How does a small protein grip a surface that offers an exposed strand edge, a hydrophobic helix face and a rim of charged side chains? Each calls for different chemistry, and one fold has to supply it. The target here is an NAD-dependent epimerase/dehydratase from Mycobacteriales, and the binder is a 64-residue minibinder.

Target sequence: MVQESVAMIYRDNGDRWIDENSPVDHFPIAVGNHAAESNARRFGGSGQDAVVLRFGLFYGPGASNSDLIMDLARRHIGFQAGRADAYVSSIHLGDAARAVVAALGCDAGTYNIVDDQPVTKKQNVRAMAAAVNSAPWVTVPGRAALLLGDRSTSLTRSLRVSNQRFRTATNWRPEYPSVWEGYRALAQSR

Starting binder: MKRRNAEFFFNLFDGGRQYDASFDFNNDPDDRYLEVSFSKYSKDPFFVRFIREFVKIIKKELGL

In silico complex, binder last:
């Protein structure tokens, strides 16, 4: 089996890299993801084959949050969920889907599926602004968590997630190595 | 430890709701397929649009 999970289950690690052995956080919004991973581990422990994919923040065609953030950026509104120097680890929807297929070729275990270059929150705002050729006049703070659900501090965490395990285990490489390439491609398709 | 086929489970948890899709697929050159199933609660247009893009790209990757 291949089970979807999310990199947002990791604890804030500042500017230090996060790998699949890094501490996770059992906050309320992640209860379902922890349960799904626990069930996949029991499946693997019974002699069955289980792969867990921990995806970064999805963006691209079909990811409605990136459409909203792009529309805001075109109106000169930046969205920064947390400190300017905190990291966000993202994954283009196409690269995520390609990783699901690539998981046919990896050993059972847990893998981070994120792009090659996590960016700071400030860089993320700048990358979207550059993609739509617009300068932000106003930046909305991270308490606007309504865009990804409510009441969670998970958006404000610094998550600098490494994809090295999956790159080593497979031939998978992100077509969009960072949000700089990925947001540009998304803007050009709209 | 490589495998010929897989079931991929996607479980989105949002606002106390759970949206589920499963993907049953094979990348064997002689018998490639992709089957997608949704739970009855997965009729949300944004979730369906999201999964539709996943399907489109997986099909392309499988050569379907």

All structures here are modelled, so every effect on binding is a prediction rather than a measurement. Each step edits the template, meaning the best binder so far.

What happens with p.Ala6Thr in the binder's first strand, p.Glu35Lys in its third and p.Arg49Lys in its helix?

Prediction: a gain, and all three edits enter the template. Ala6 only grazes target Val2 and Leu104, whereas Thr6 hydrogen-bonds to the backbone of target Met1. Position 35 has no steady contact either way, and Lys49 gives up arginine's salt bridge to target Asp67. The new hydroxyl plausibly helps, though its effect is not isolated.

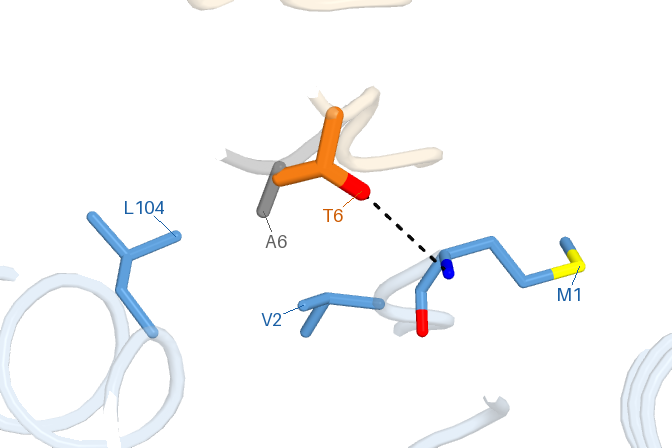
The p.Ala6Thr edit, with the old side chain gray, the new one orange, and target Met1, Val2 and Leu104 blue. Dashes in these pictures mark polar contacts in a single prediction; the text counts only contacts that most of the models share.

How do p.Lys2Leu, p.Thr6Glu and p.Asp14Ile fare?

Prediction: a large loss. In the binder's opening loop, Lys2 pairs with target Asp107 and makes a backbone hydrogen bond to target Leu104; leucine merely rests against Leu104. Glu6 loses threonine's hydrogen bond, and Ile14 loses aspartate's salt bridge to target Arg151. Shedding these polar links together probably explains the cost.

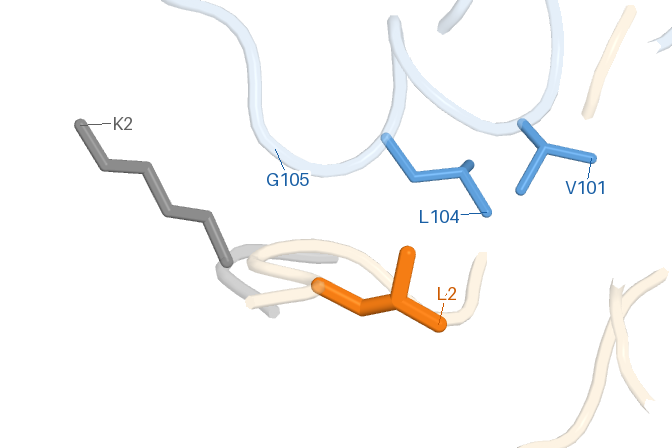
The p.Lys2Leu edit with target Val101, Leu104 and Gly105.

What about p.Phe8Ala, p.Glu53Asp and p.Glu61Ile?

Prediction: strongly damaging, with the binder docked differently. Phe8, on the first strand, lies against target Val2, Glu4 and Val100, while Ala8 meets target Phe55 instead. On the helix, Asp53 loses touch with target Gly62, and Ile61 adds target Ala97 to its neighbours. Removing the ring may leave too little bulk to seat the strand.

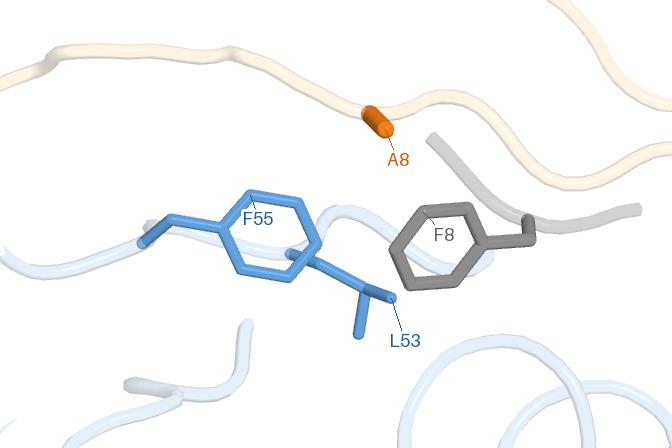
The p.Phe8Ala edit with target Leu53 and Phe55.

Do p.Phe10Tyr, p.Asp14Ser and p.Phe50Leu help or hurt?

Prediction: a large loss, and the binder shifts. Phe10 touches target Glu4 and Phe58, but tyrosine finds no steady partner, perhaps because its hydroxyl is costly to bury. Ser14 loses the salt bridge to target Arg151. Leu50 retains target Phe58 and Leu93, so the clearer disruption lies along the strand.

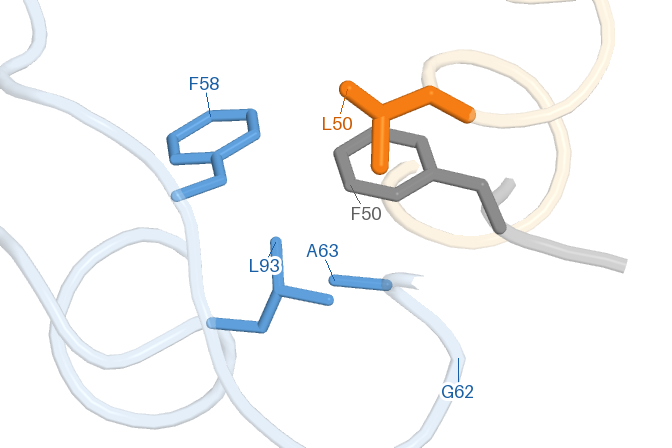
The p.Phe50Leu edit with target Phe58, Gly62, Ala63 and Leu93.

What follows from p.Lys2Arg with p.Phe9Pro?

Prediction: severely damaging, and the binder cannot be placed reliably. In the template, the backbone of Phe9 hydrogen-bonds with target Val2 and Glu4, pairing strand with strand. Proline has no amide hydrogen and suits such pairing poorly. It is a likely culprit, although Arg2 may contribute.

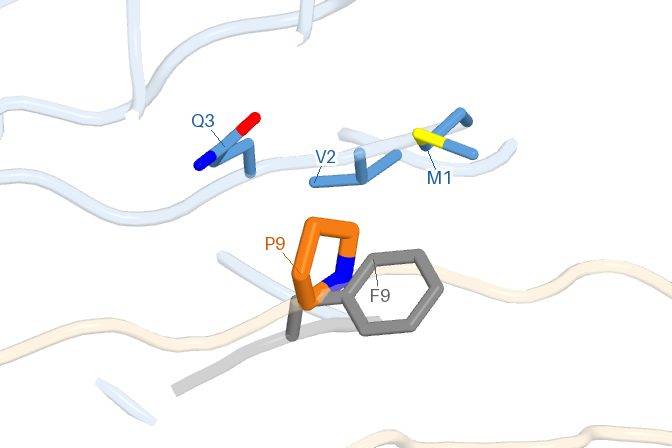
The p.Phe9Pro edit with target Met1, Val2 and Gln3.

Where do p.Phe8Ile and p.Ile57Val lead?

Prediction: the pair is advantageous and joins the template. Ile8 keeps target Val2 and Val100 while leaving Glu4. On the helix, Val57 covers target Gly94 and Ala97 just as isoleucine does. Branched isoleucine favors strands and offers more hydrophobic bulk than alanine, which may suit position 8, but either edit could supply the gain.

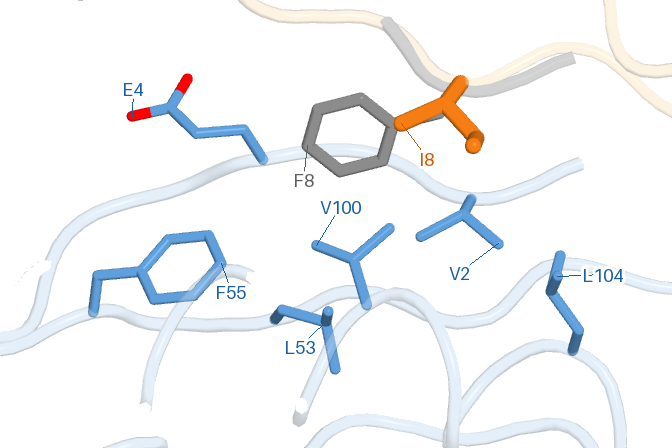
The p.Phe8Ile edit with target Val2, Glu4, Leu53, Phe55, Val100 and Leu104.

What would you expect of p.Glu7Phe, p.Phe50Ile and p.Ile58Tyr?

Prediction: a loss. Each position keeps its target partners: Val2 for the backbone at 7, Phe58 and Leu93 for 50, and Ala97, Val100 and Val101 for 58. Elsewhere on the helix, binder Phe46, Phe54 and Val57 shed contacts, suggesting that the altered shapes disturb how it sits.

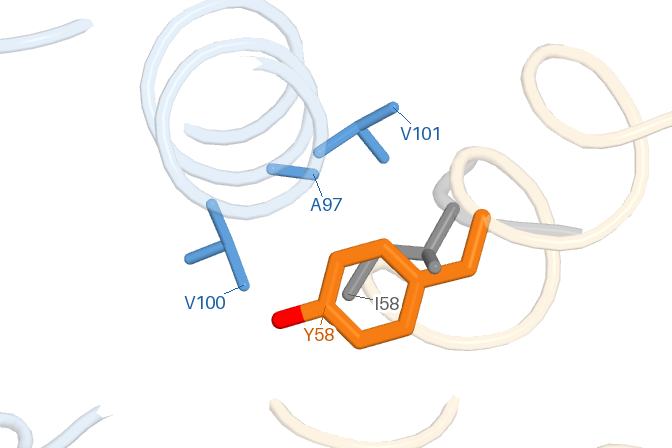
The p.Ile58Tyr edit with target Ala97, Val100 and Val101.

How does the binder respond to p.Phe10His, p.Phe50Trp and p.Glu61Gln?

Prediction: a large loss, with no trustworthy arrangement of the complex. The template sets Phe10 against target Glu4 and Phe55, Phe50 against target Phe58 and Leu93, and Glu61 against target Arg98 and Val101. A more polar ring, a larger ring or the missing charge could each be responsible.

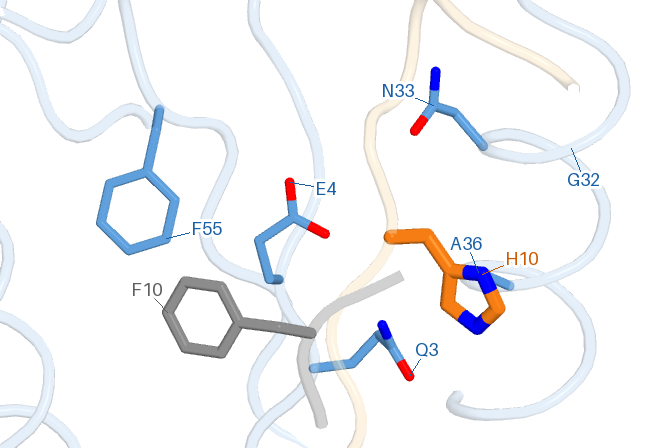
The p.Phe10His edit with target Gln3, Glu4, Gly32, Asn33, Ala36 and Phe55.

And p.Leu12Glu, p.Ile58Leu and p.Glu61Ser?

Prediction: this step is highly damaging and leaves the binder's position uncertain. Leu12 only brushes target Glu4, while Ile58 and Glu61 both lean on target Val101. Reshaping one and shortening the other might loosen the helix's hold, but no reliable new contacts confirm this.

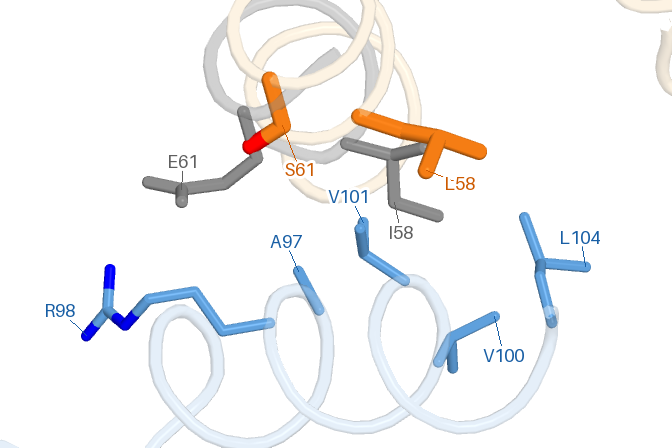
The p.Ile58Leu and p.Glu61Ser edits with target Ala97, Arg98, Val100, Val101 and Leu104.

What if the opening loop takes p.Met1Val and p.Arg3Ile?

Prediction: a large loss. Arg3 forms a salt bridge with target Asp49 and hydrogen-bonds to the target backbone at Ala103, Leu104 and Cys106. Ile3 keeps only nonpolar contact with Leu104, Val1 disengages, and binder Lys2 loses its polar links too. Arginine's charged, hydrogen-donating tip appears to anchor the loop.

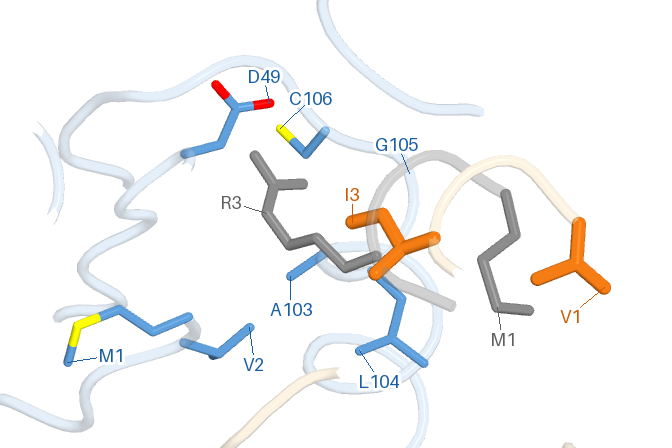
The p.Arg3Ile and p.Met1Val edits with target Asp49, Ala103, Leu104, Gly105 and Cys106.

What do p.Phe46Lys and p.Phe54Met do in the helix?

Prediction: they bring a gain, and both pass into the template. Phe46 contacts target Ser64, which lysine only skims. Met54 keeps target Leu93, Ala96 and Ala97 but relinquishes Phe55, Phe58 and Val100, and binder Phe10 now reaches that valine. The contacts alone do not explain the gain. Flexible methionine may fit more easily, or lysine may better suit a polar edge.

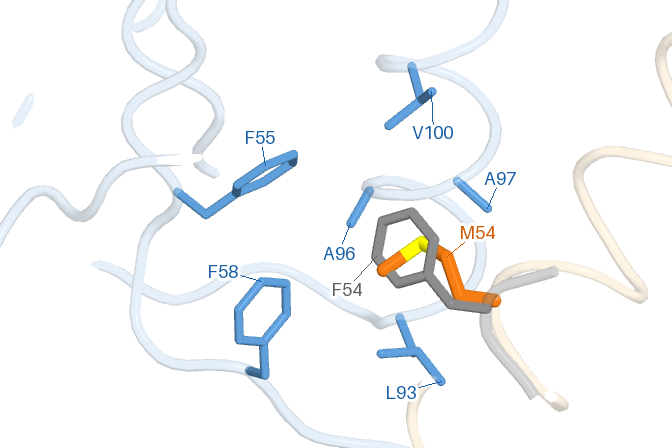
The p.Phe54Met edit with target Phe55, Phe58, Leu93, Ala96, Ala97 and Val100.

How about p.Arg3Glu with p.Phe13Tyr?

Prediction: damaging. Glu3 retains none of arginine's contacts, and binder Lys2 again loses its salt bridge. Tyr13 leaves target Gly32 and Asn33 for a glancing touch on Ile29. Like isoleucine, glutamate cannot replace arginine's side-chain hydrogen bonds, and target Asp49 may also repel it.

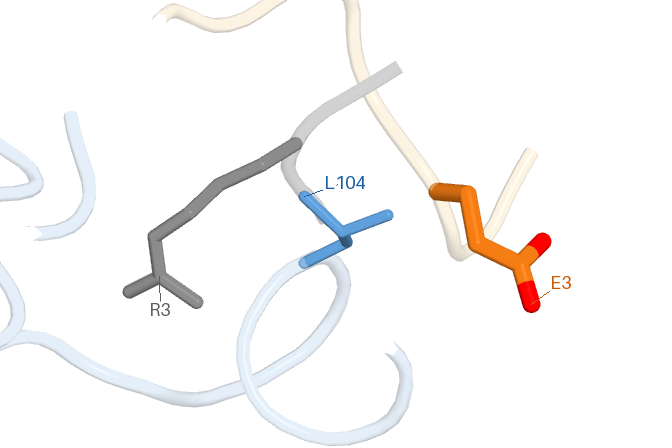
The p.Arg3Glu edit with target Leu104.

What comes of p.Lys2Arg with p.Glu61Leu?

Prediction: a large loss, in a different binding orientation. Although still positive, Arg2 loses lysine's links to target Leu104, Gly105 and Asp107. Leu61 stays against target Arg98 and Val101 but has no charge to complement that arginine. Either edit might move the binder.

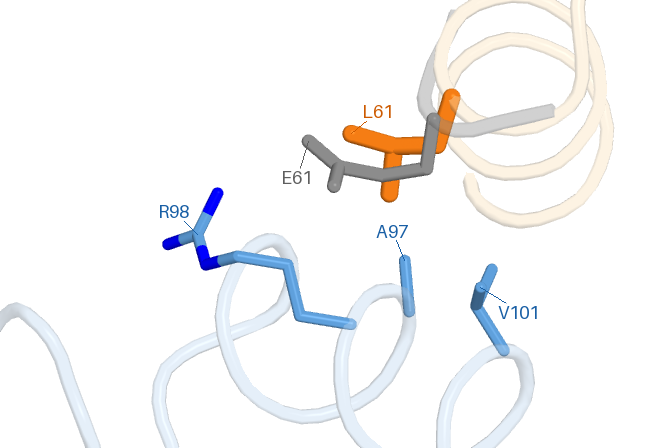
The p.Glu61Leu edit with target Ala97, Arg98 and Val101.

Which way do p.Phe10Arg and p.Glu61Gln take the design?

Prediction: they are strongly damaging and displace the binder. Phe10 nestles against target Glu4, Phe55 and Val100, whereas arginine scarcely reaches target Glu4 and Asn33. Gln61 keeps its neighbours, but binder Lys2 comes loose. As with tyrosine and histidine, added polarity at position 10 seems a poor match for a largely hydrophobic spot.

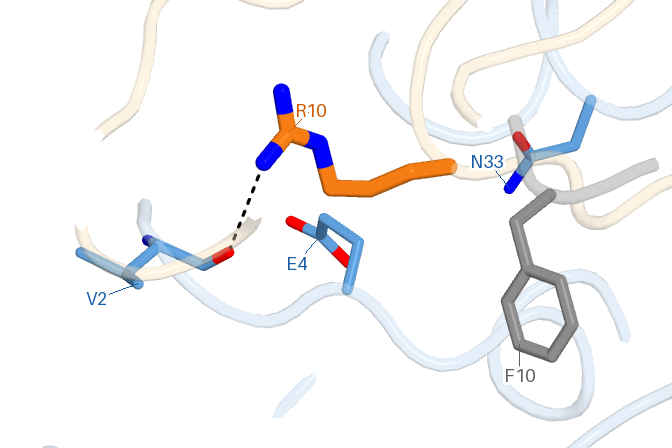
The p.Phe10Arg edit with target Val2, Glu4 and Asn33.

What is the effect of p.Phe25Ser, p.Glu53Lys and p.Ile58Val?

Prediction: a large loss, without a dependable model of the complex. In the template, Phe25 on the second strand covers target Leu104, Glu53 meets target Pro61 and Gly62, and Ile58 sits on target Ala97, Val100 and Val101. Serine and valine remove hydrophobic surface, which may matter, as may the charge reversal.

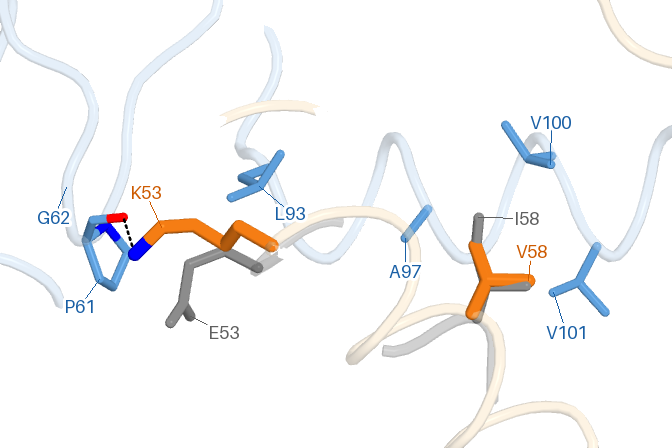
The p.Ile58Val and p.Glu53Lys edits with target Pro61, Gly62, Leu93, Ala97, Val100 and Val101.

How would you judge p.Ile8Glu, p.Phe9Asn and p.Val57His?

Prediction: very damaging, with the binder's placement unresolved. Ile8 lies on target Val2 and Val100, Phe9 on target Met1, and Val57 on target Gly94 and Ala97. Polar replacements would probably have to shed water against these nonpolar partners for little return.

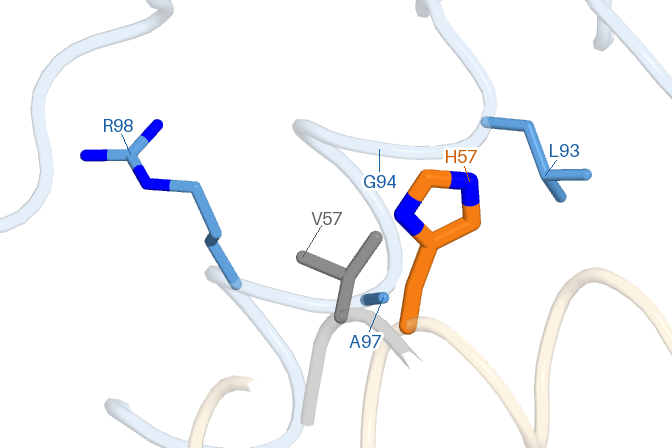
The p.Val57His edit with target Leu93, Gly94, Ala97 and Arg98.

What changes with p.Phe9Met and p.Glu53Ile?

Prediction: the pair is tolerated, with about the same outcome, and the template stays. Unlike proline, methionine can donate a backbone hydrogen bond, and Met9 preserves both the strand pairing and the contact with target Met1. Ile53 keeps target Pro61 and trades Gly62 for Leu93. An aromatic ring thus seems unnecessary at position 9.

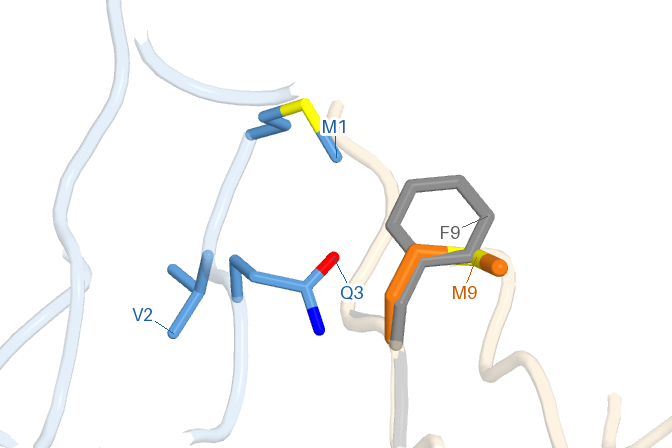
The p.Phe9Met edit with target Met1, Val2 and Gln3.

What results from p.Lys2Ile and p.Lys46Asn?

Prediction: a loss. Ile2 touches target Leu104 but forfeits the backbone bond to it and the salt bridge to target Asp107. Asn46, like lysine, only skims target Gly62 and Ser64, so the loop edit is the likelier cause.

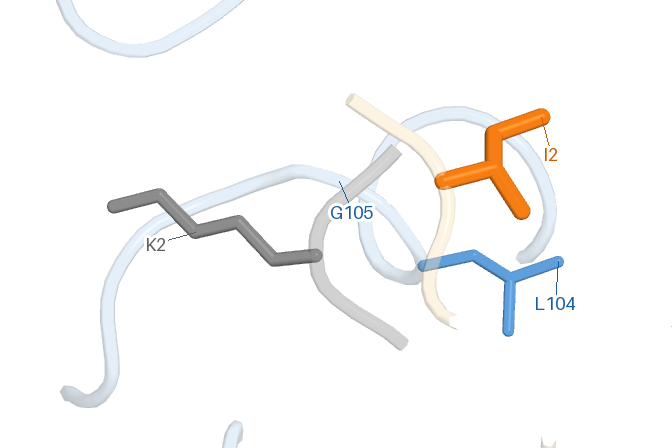
The p.Lys2Ile edit with target Leu104 and Gly105.

The best design overall carries p.Ala6Thr, p.Phe8Ile, p.Glu35Lys, p.Phe46Lys, p.Arg49Lys, p.Phe54Met and p.Ile57Val. It shows a large predicted gain over the start, with a confidently modelled interface.

Final binder: MKRRNTEIFFNLFDGGRQYDASFDFNNDPDDRYLKVSFSKYSKDPKFVKFIREMVKVIKKELGL

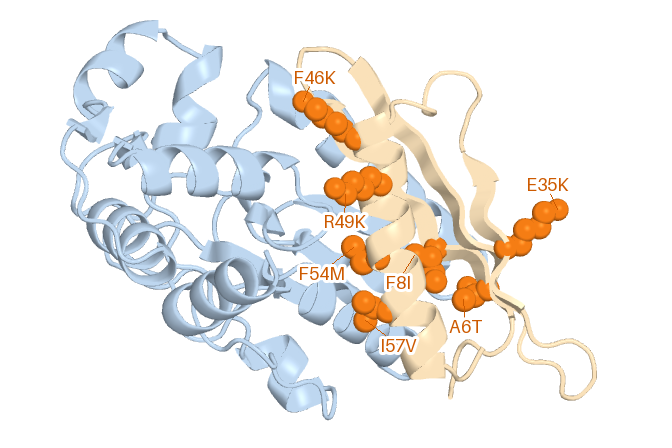
The final complex, with the target pale blue, the binder pale orange and side chains that differ from the start as orange spheres.

What, then, does this target want? Because every step combines edits, preferences at single positions remain inferences. In the binder's opening loop, the predictions favor Lys2 and Arg3, which pair with target Asp107 and Asp49 and hold the nearby backbone. They favor a first strand that pairs with target Val2 through Glu4, with a hydrogen-bonding threonine at 6, a substantial hydrophobic residue such as isoleucine at 8, phenylalanine or methionine at 9, and phenylalanine at 10 and 13.

On the binder's helix, they favor Phe50, Met54, Val57 and Ile58 against the target's hydrophobic face, with Glu61 beside target Arg98. They count against proline in the pairing strand, polar residues at 8 or 10, reshaping at 50 or 58, and replacing the charged residues at 2, 3 or 61.